Client: My target is a HIT domain-containing protein, with this sequence: MEDCIFCKIIRGEIPAKKEYETDSIFVFHDITPQAPIHLLIIPKAHIKSMNEIDSLDPKVIHQIFEVIPELAKKNGIFEKGYRVVNNCGTYGGQTVGHLHFHLLGGRHLQWPPG

The starting binder is a nanobody: EVQVVESGGGLVQPGGSLRLSCAASGFTYDPEHLPIAWYRQAPGNQHERVAIIYYGDVTFYPDSVKGRFTISRDNAKNTGYLQMNSLKSEDTAVYYCARGWYYADSKSEFKYWGQGTQVTVSS

Modelled complex:
């Protein structure tokens, strides 16, 4: 298992507010939320970024996107809408080298994104 | 602009102690969530991380310094500290403080580095 902060969070070595978990994915609340609802959805397998997506089991990729509407319903952001974000690389604003998706909601989200 | 400045290095005899400080300024965000890491480099060696403190004050140390080094911080002063006890000649190195964003962990994820402070342990 690769040693990054998200891997440590999955192992319980660093505290996080867990929202949902399966054998393959882990979902937790961002410690500095940028919206009233801000979840991080990550595969338990350590891959660095979207650029390495081919190394992730397609069933895990499907599961990541499959849970998003259910998380949105549970957190009250399904009807008004939400945003899913993956940041890749420096210009994309990726700050952690473990593939992750942000689920943001609970306020009006502005366009353009950055 | 973000600035990181180490201090507290020097010459010390084996078995002695030093306390390094890592003052930061120019951050516009809450320092209690930002990790602080200490790395060292002796000539001819790679950078070795010797301490890290994450949010929630969770700390990690490699076996080479565990029990002898303690990382801490004062969030009001935006300052991190490295208490180094029972120093050995093998601890001689330039010590660098690294600051990163909330979830920084790997060396490349630390964006802000000080210039380093020399620690020399010799009789």
């Amino acid at each position: 298992m690769e040693d990054c902060i998200f891997c440590k969070i999955i192992r319980g070595e660093i505290p996080a507010k867990k929202e949902y978990e399966t054998d393959s994915i882990f979902v937790f609340h961002d410690i500095t939320p940028q919206a009233p609802i801000h979840l991080l959805i990550i595969p338990k397998a350590h891959i660095k970024s979207m650029n390495e997506i081919d190394s992730l089991d397609p069933k895990v990729i499907h599961q990541i996107f499959e849970v998003i509407p259910e998380l949105a319903k549970k957190n009250g952001i399904f009807e008004k809408g939400y945003r899913v974000v993956n940041n890749c690389g420096t210009y994309g604003g990726q700050t952690v080298g473990h593939l992750h998706f942000h689920l943001l909601g609970g306020r009006h989200l502005q366009w353009p994104p950055g | 602009e973000v600035q990181v400045v180490e201090s507290g290095g020097g010459l010390v005899q084996p078995g002695g102690s030093l306390r390094l400080s890592c003052a930061a300024s120019g951050f516009t965000y809450d320092p209690e969530h930002l990790p602080i890491a200490w790395y060292r480099q002796a000539p001819g060696n790679q950078h070795e991380r010797v301490a890290i403190i994450y949010y929630g004050d969770v700390t990690f140390y490699p076996d080479s310094v565990k029990g002898r080094f303690t990382i801490s911080r004062d969030n009001a002063k935006n300052t991190g500290y490295l208490q180094m006890n029972s120093l050995k000649s093998e601890d001689t190195a330039v010590y660098y403080c690294a600051r990163g964003w909330y979830y920084a962990d790997s060396k490349s994820e630390f964006k802000y580095w000080g210039q380093g402070t020399q620690v020399t342990v010799s009789s």

How does it sit?

Consultant: The structures and effects we discuss are all computed, with nothing measured in a lab. Numbering is sequential along each chain, not by an antibody scheme.

In the binder's CDR3 loop, Tyr103 nestles among the target's hydrophobic Ile5, Phe6, Ile9, Ile31, Leu40 and Val96, while Asp105 and Glu109 make polar contacts. From CDR2, Tyr54, Tyr55, Val58 and Phe60 cover the surface around target Lys8, Ile14 and Pro15. CDR1's Tyr29 and His33 join CDR3's Tyr102 along target Ile31 and Thr32.

Client: What do F60M and K111H do together?

Consultant: Predicted binding is much weaker. Binder Phe60 rests against target Lys8, whereas Lys111 in CDR3 has no steady partner. The mutant cannot be placed reliably, and the two effects cannot be separated.

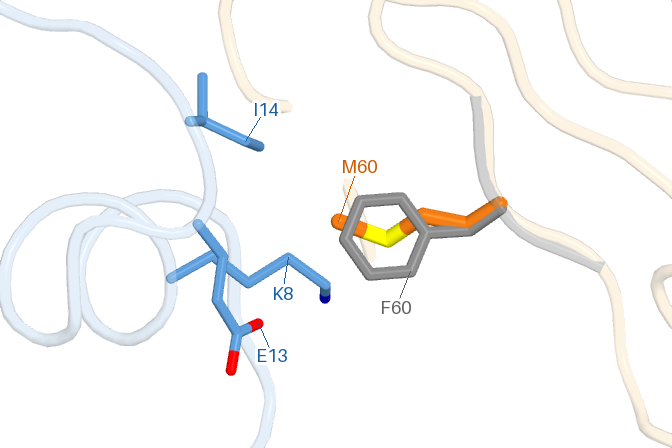
F60M overlaid on the earlier pose near target Lys8, Glu13 and Ile14, with the old side chain gray, the new one orange and target residues blue. The close-ups each come from a single predicted structure, whose polar contacts are dashed; the discussion ignores those that don't recur across predictions.

Client: What about E109R?

Consultant: Predicted affinity falls sharply. Binder Glu109 hydrogen-bonds to the backbone of target Gly97. Arginine's side chain donates hydrogen bonds instead of accepting them, which may explain why no dependable pose emerges.

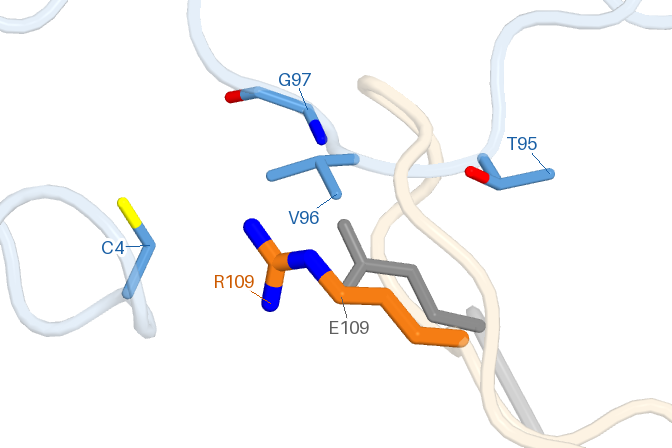
E109R overlaid on the earlier pose near target Val96 and Gly97.

Client: And D105I?

Consultant: It is expected to hurt badly. Binder Asp105 touches target Cys4 and Ile5, hydrogen-bonds to the Ile5 backbone and forms a salt bridge with Lys8. The mutant's placement is uncertain, but isoleucine's side chain can supply neither polar interaction.

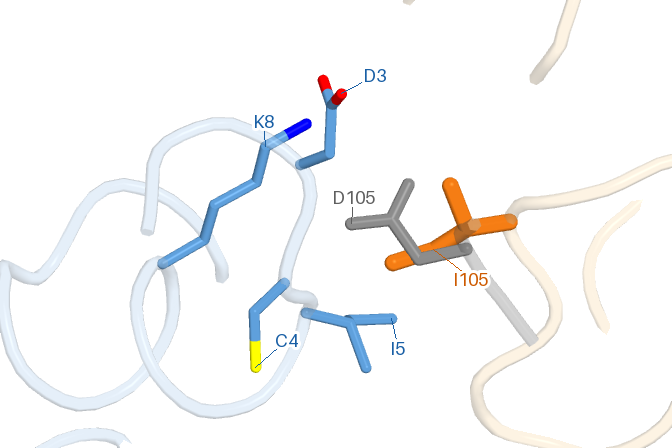
D105I beside target Cys4, Ile5 and Lys8.

Client: How does F60R with Y103I fare?

Consultant: The pair is predicted to diminish binding greatly, leaving no trustworthy pose. Isoleucine lacks the reach of binder Tyr103, which fills the hydrophobic pocket and hydrogen-bonds to the backbone of target Ile31. Arginine might also repel target Lys8.

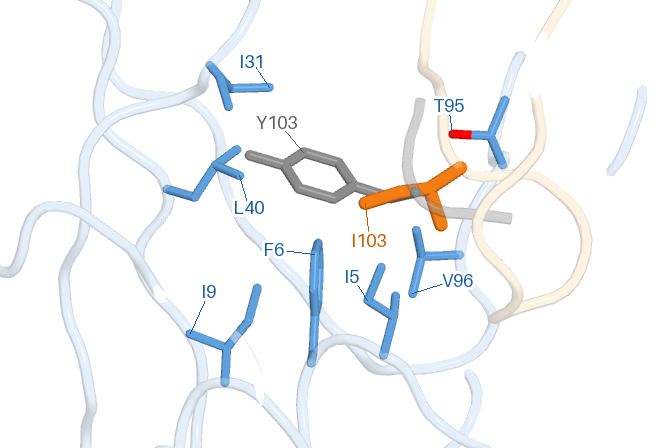
Y103I among target Ile5, Phe6, Ile9, Ile31 and Leu40.

Client: Suppose Y103W is combined with D105I?

Consultant: Predicted binding is far weaker, and the new contacts are unclear. Tryptophan may crowd the pocket, but D105I is already damaging alone, so this says little about the larger ring.

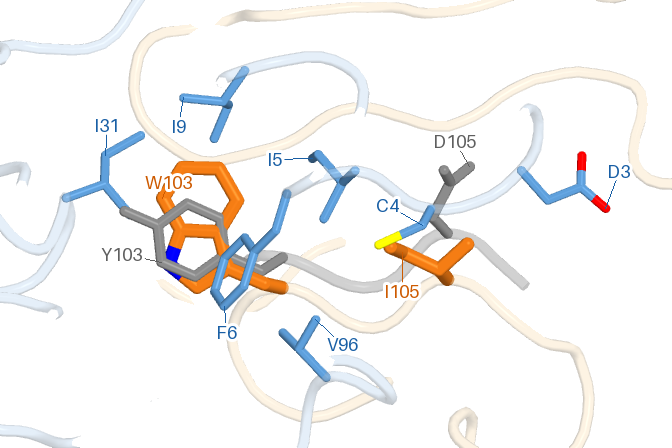
Y103W and D105I near target Cys4, Ile5, Phe6 and Ile31.

Client: What happens with H33M and Y55I?

Consultant: Predicted affinity falls steeply. Binder His33 touches target Ile31, while binder Tyr55 lies against target Ile14, Pro15 and Ile31 and hydrogen-bonds to the Pro15 backbone. Losing that ring and bond is a plausible cause, though the mutant has no reliable pose and H33M may contribute.

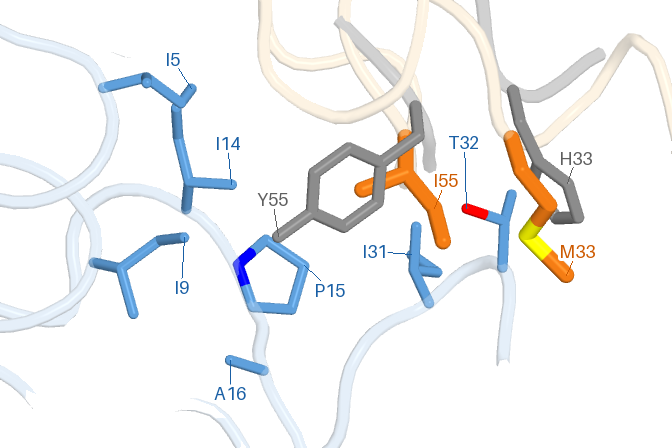
Y55I and H33M near target Ile14, Pro15, Ile31 and Thr32.

Client: What does F60V do alone?

Consultant: It is expected to hurt severely. Short, branched valine probably cannot lie along the hydrocarbon stem of target Lys8 as phenylalanine does, although the mutant's structure is too uncertain to show this.

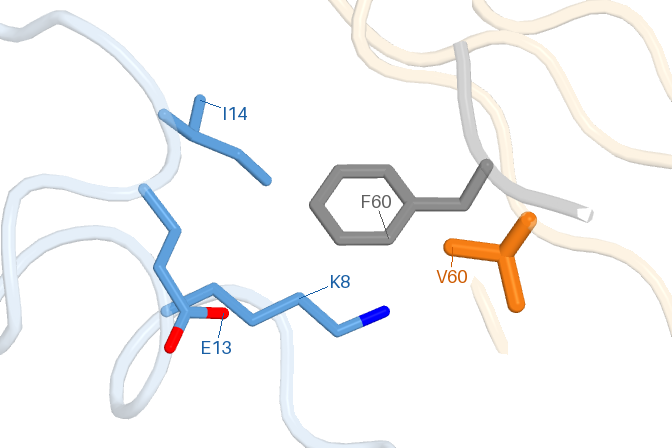
F60V beside target Lys8, Glu13 and Ile14.

Client: And F60P?

Consultant: Predicted binding is much weaker, with no settled pose. Proline removes the ring that meets target Lys8 and may also distort the binder's backbone.

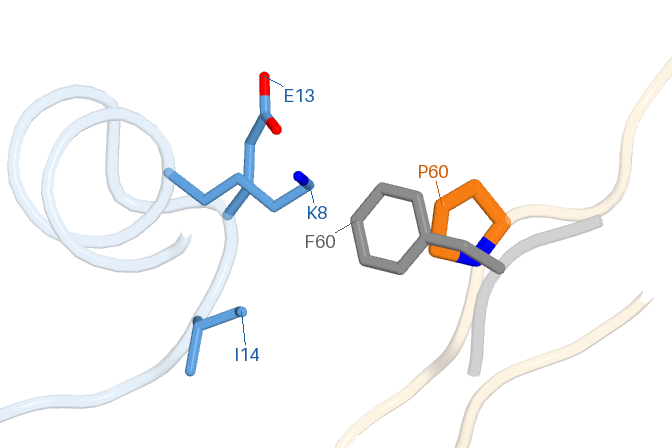
F60P overlaid on the earlier pose near target Lys8, Glu13 and Ile14.

Client: How about Y29F with Y103W?

Consultant: Together they are predicted to diminish binding sharply. Binder Tyr29, which touches target Thr32, loses only its hydroxyl, so a poor fit of tryptophan in the pocket seems likelier. Neither mutation is isolated, however, and the new contacts are unknown.

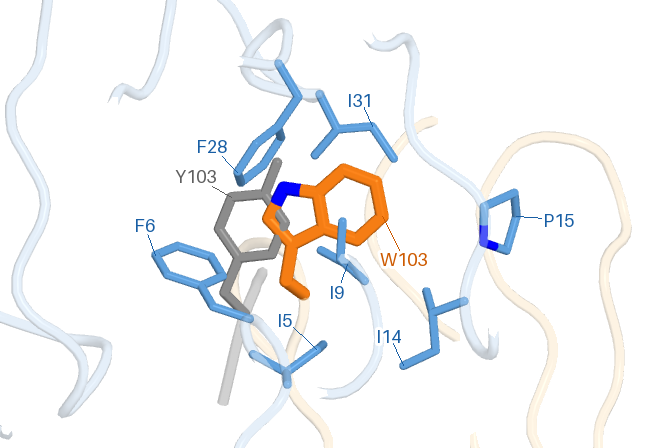
Y103W among target Ile5, Phe6, Ile9, Phe28 and Ile31.

Client: What comes of Y55M plus Y103E?

Consultant: Predicted affinity falls a long way, and the starting design remains the running best. Both replaced tyrosines hydrogen-bond to the target backbone, and burying glutamate among hydrophobic residues is probably costly. No convincing pose remains.

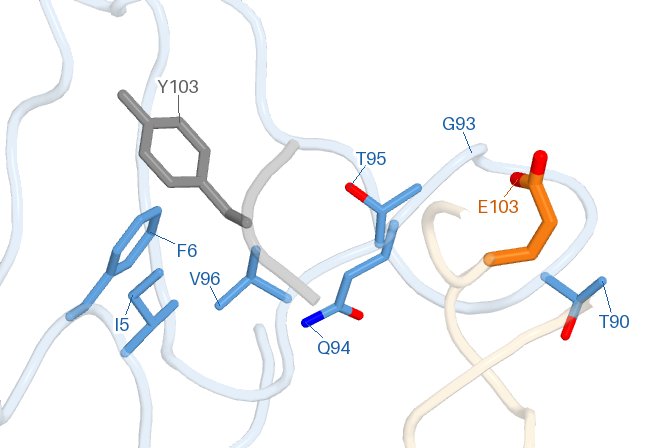
Y103E overlaid on the earlier pose near target Ile5, Phe6 and Val96.

Client: What about Y102P?

Consultant: Predicted binding is much stronger, and this mutant becomes the running best. Binder Tyr102 touches target Ile31 and Thr32, whereas proline keeps only Thr32. Next door, binder Tyr103 gains target Phe28 and loses Val96, and binder Val58 leaves target Pro15. Proline may stiffen CDR3 in a shape that seats Tyr103 well, but contacts alone don't explain so large a gain.

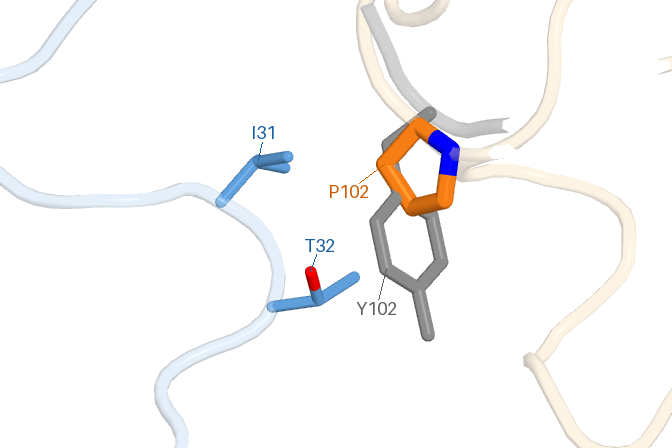
Y102P beside target Ile31 and Thr32.

Client: With Pro102 in place, what does Y29W do?

Consultant: Predicted affinity is essentially unchanged, so Tyr29 stays. Tryptophan gives up the contact with target Thr32 and finds no steady replacement, suggesting that this contact matters little.

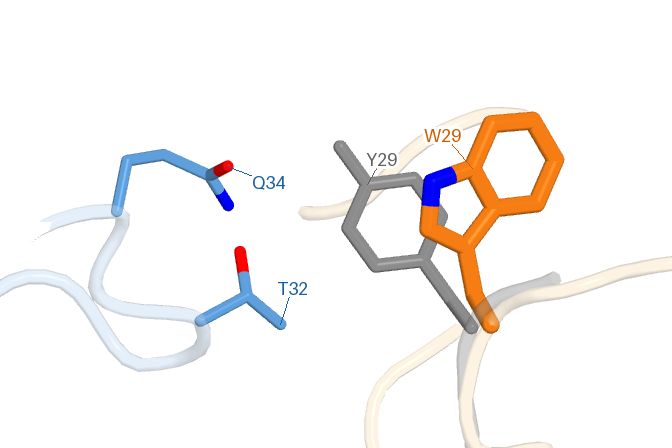
Y29W near target Thr32 and Gln34.

Client: And Y103M with D105Y?

Consultant: They are expected to hurt greatly. Methionine cannot reproduce binder Tyr103's ring or hydroxyl, and tyrosine at 105 lacks the charge to pair with target Lys8. Either could be responsible, and the mutant's position is unresolved.

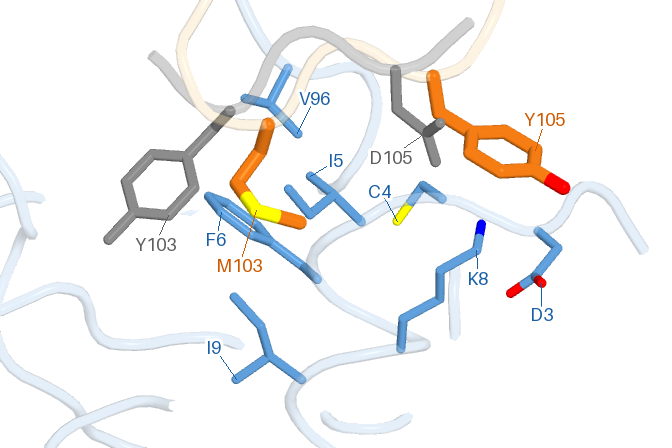
Y103M and D105Y overlaid on the earlier pose near target Ile5, Phe6, Lys8 and Ile9.

Client: How do H33L and F60M fare together?

Consultant: Predicted affinity rises, and both join Pro102 in the running best. Binder His33 by now touches target Ile31 and Thr32. Leucine keeps only Thr32, while binder Pro102 picks up Ile31. Met60 preserves the contact with target Lys8, perhaps because it is long and flexible. Neither mutation earns the credit alone, and the earlier loss with F60M may reflect K111H or the different background.

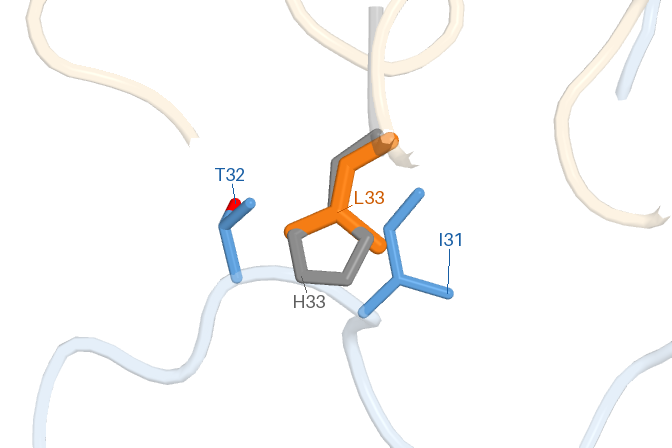
H33L beside target Ile31 and Thr32.

Client: What do Y55D and V58I do?

Consultant: Predicted binding is far weaker, without a credible pose. Binder Val58 now touches target Ile14, and isoleucine is only a little larger. I suspect the short, charged aspartate more, since it replaces a ring lying on target Ile14, Pro15 and Ile31, but the pair cannot prove that.

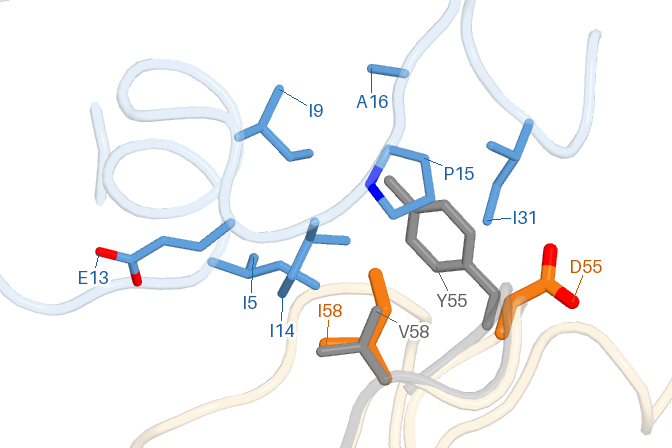
Y55D and V58I overlaid on the earlier pose near target Ile14, Pro15 and Ile31.

Client: What about Y103L alone?

Consultant: It is predicted to diminish binding severely. Leucine's contacts cannot be assigned, but hydrophobicity alone appears insufficient. The pocket probably favors tyrosine's shape, its hydrogen bond to target Ile31, or both.

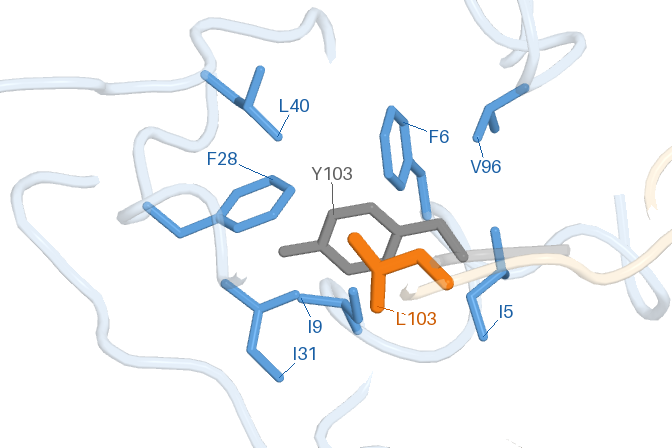
Y103L among target Ile5, Phe6, Ile9, Phe28, Ile31 and Leu40.

Client: And M60I with E109R?

Consultant: Predicted affinity falls sharply, and the pose becomes unreliable. Branched isoleucine may suit target Lys8 less than methionine does. However, E109R replaces the partner of target Gly97 and is damaging alone in the starting design, so it could account for the loss.

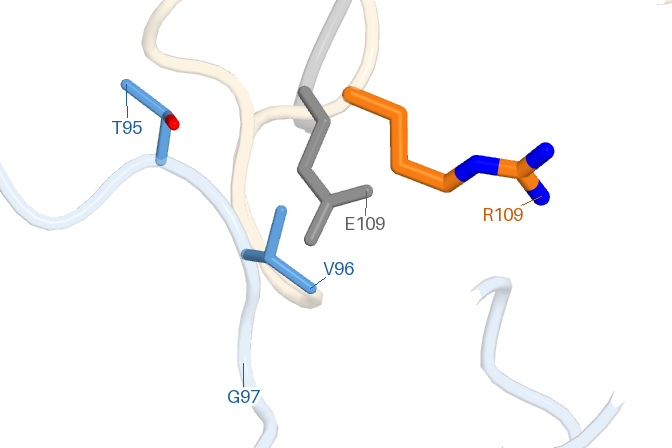
E109R overlaid on the earlier pose near target Thr95, Val96 and Gly97.

Client: Which design comes out best overall?

Consultant: The one carrying H33L, F60M and Y102P, with a confidently modelled interface and much stronger predicted binding than the start: EVQVVESGGGLVQPGGSLRLSCAASGFTYDPELLPIAWYRQAPGNQHERVAIIYYGDVTMYPDSVKGRFTISRDNAKNTGYLQMNSLKSEDTAVYYCARGWPYADSKSEFKYWGQGTQVTVSS

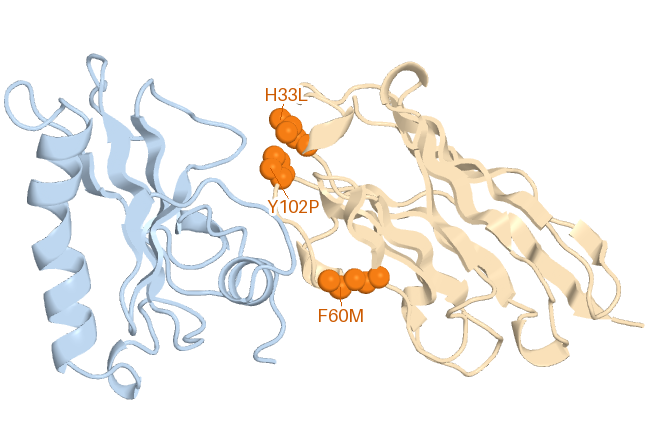
The final complex, with the target pale blue, the binder pale orange and the H33L, F60M and Y102P side chains as orange spheres.

Client: So what does this target want from a binder?

Consultant: The predictions favor tyrosines that both cover hydrophobic surface and hydrogen-bond to the target backbone: binder Tyr103 in the pocket and probably Tyr55, which is never changed alone, at target Pro15. They also favor acidic side chains at binder 105, facing target Ile5 and Lys8, and at 109, facing target Gly97.

Along target Ile31 and Thr32, proline at binder 102 gives the clearest predicted gain. Leucine at 33 with methionine at 60 adds to it, while position 29 tolerates tryptophan. The predictions argue against replacing either anchoring tyrosine, removing the charge at 105, reversing it at 109, or putting valine or proline at 60, where a longer side chain seems to suit target Lys8.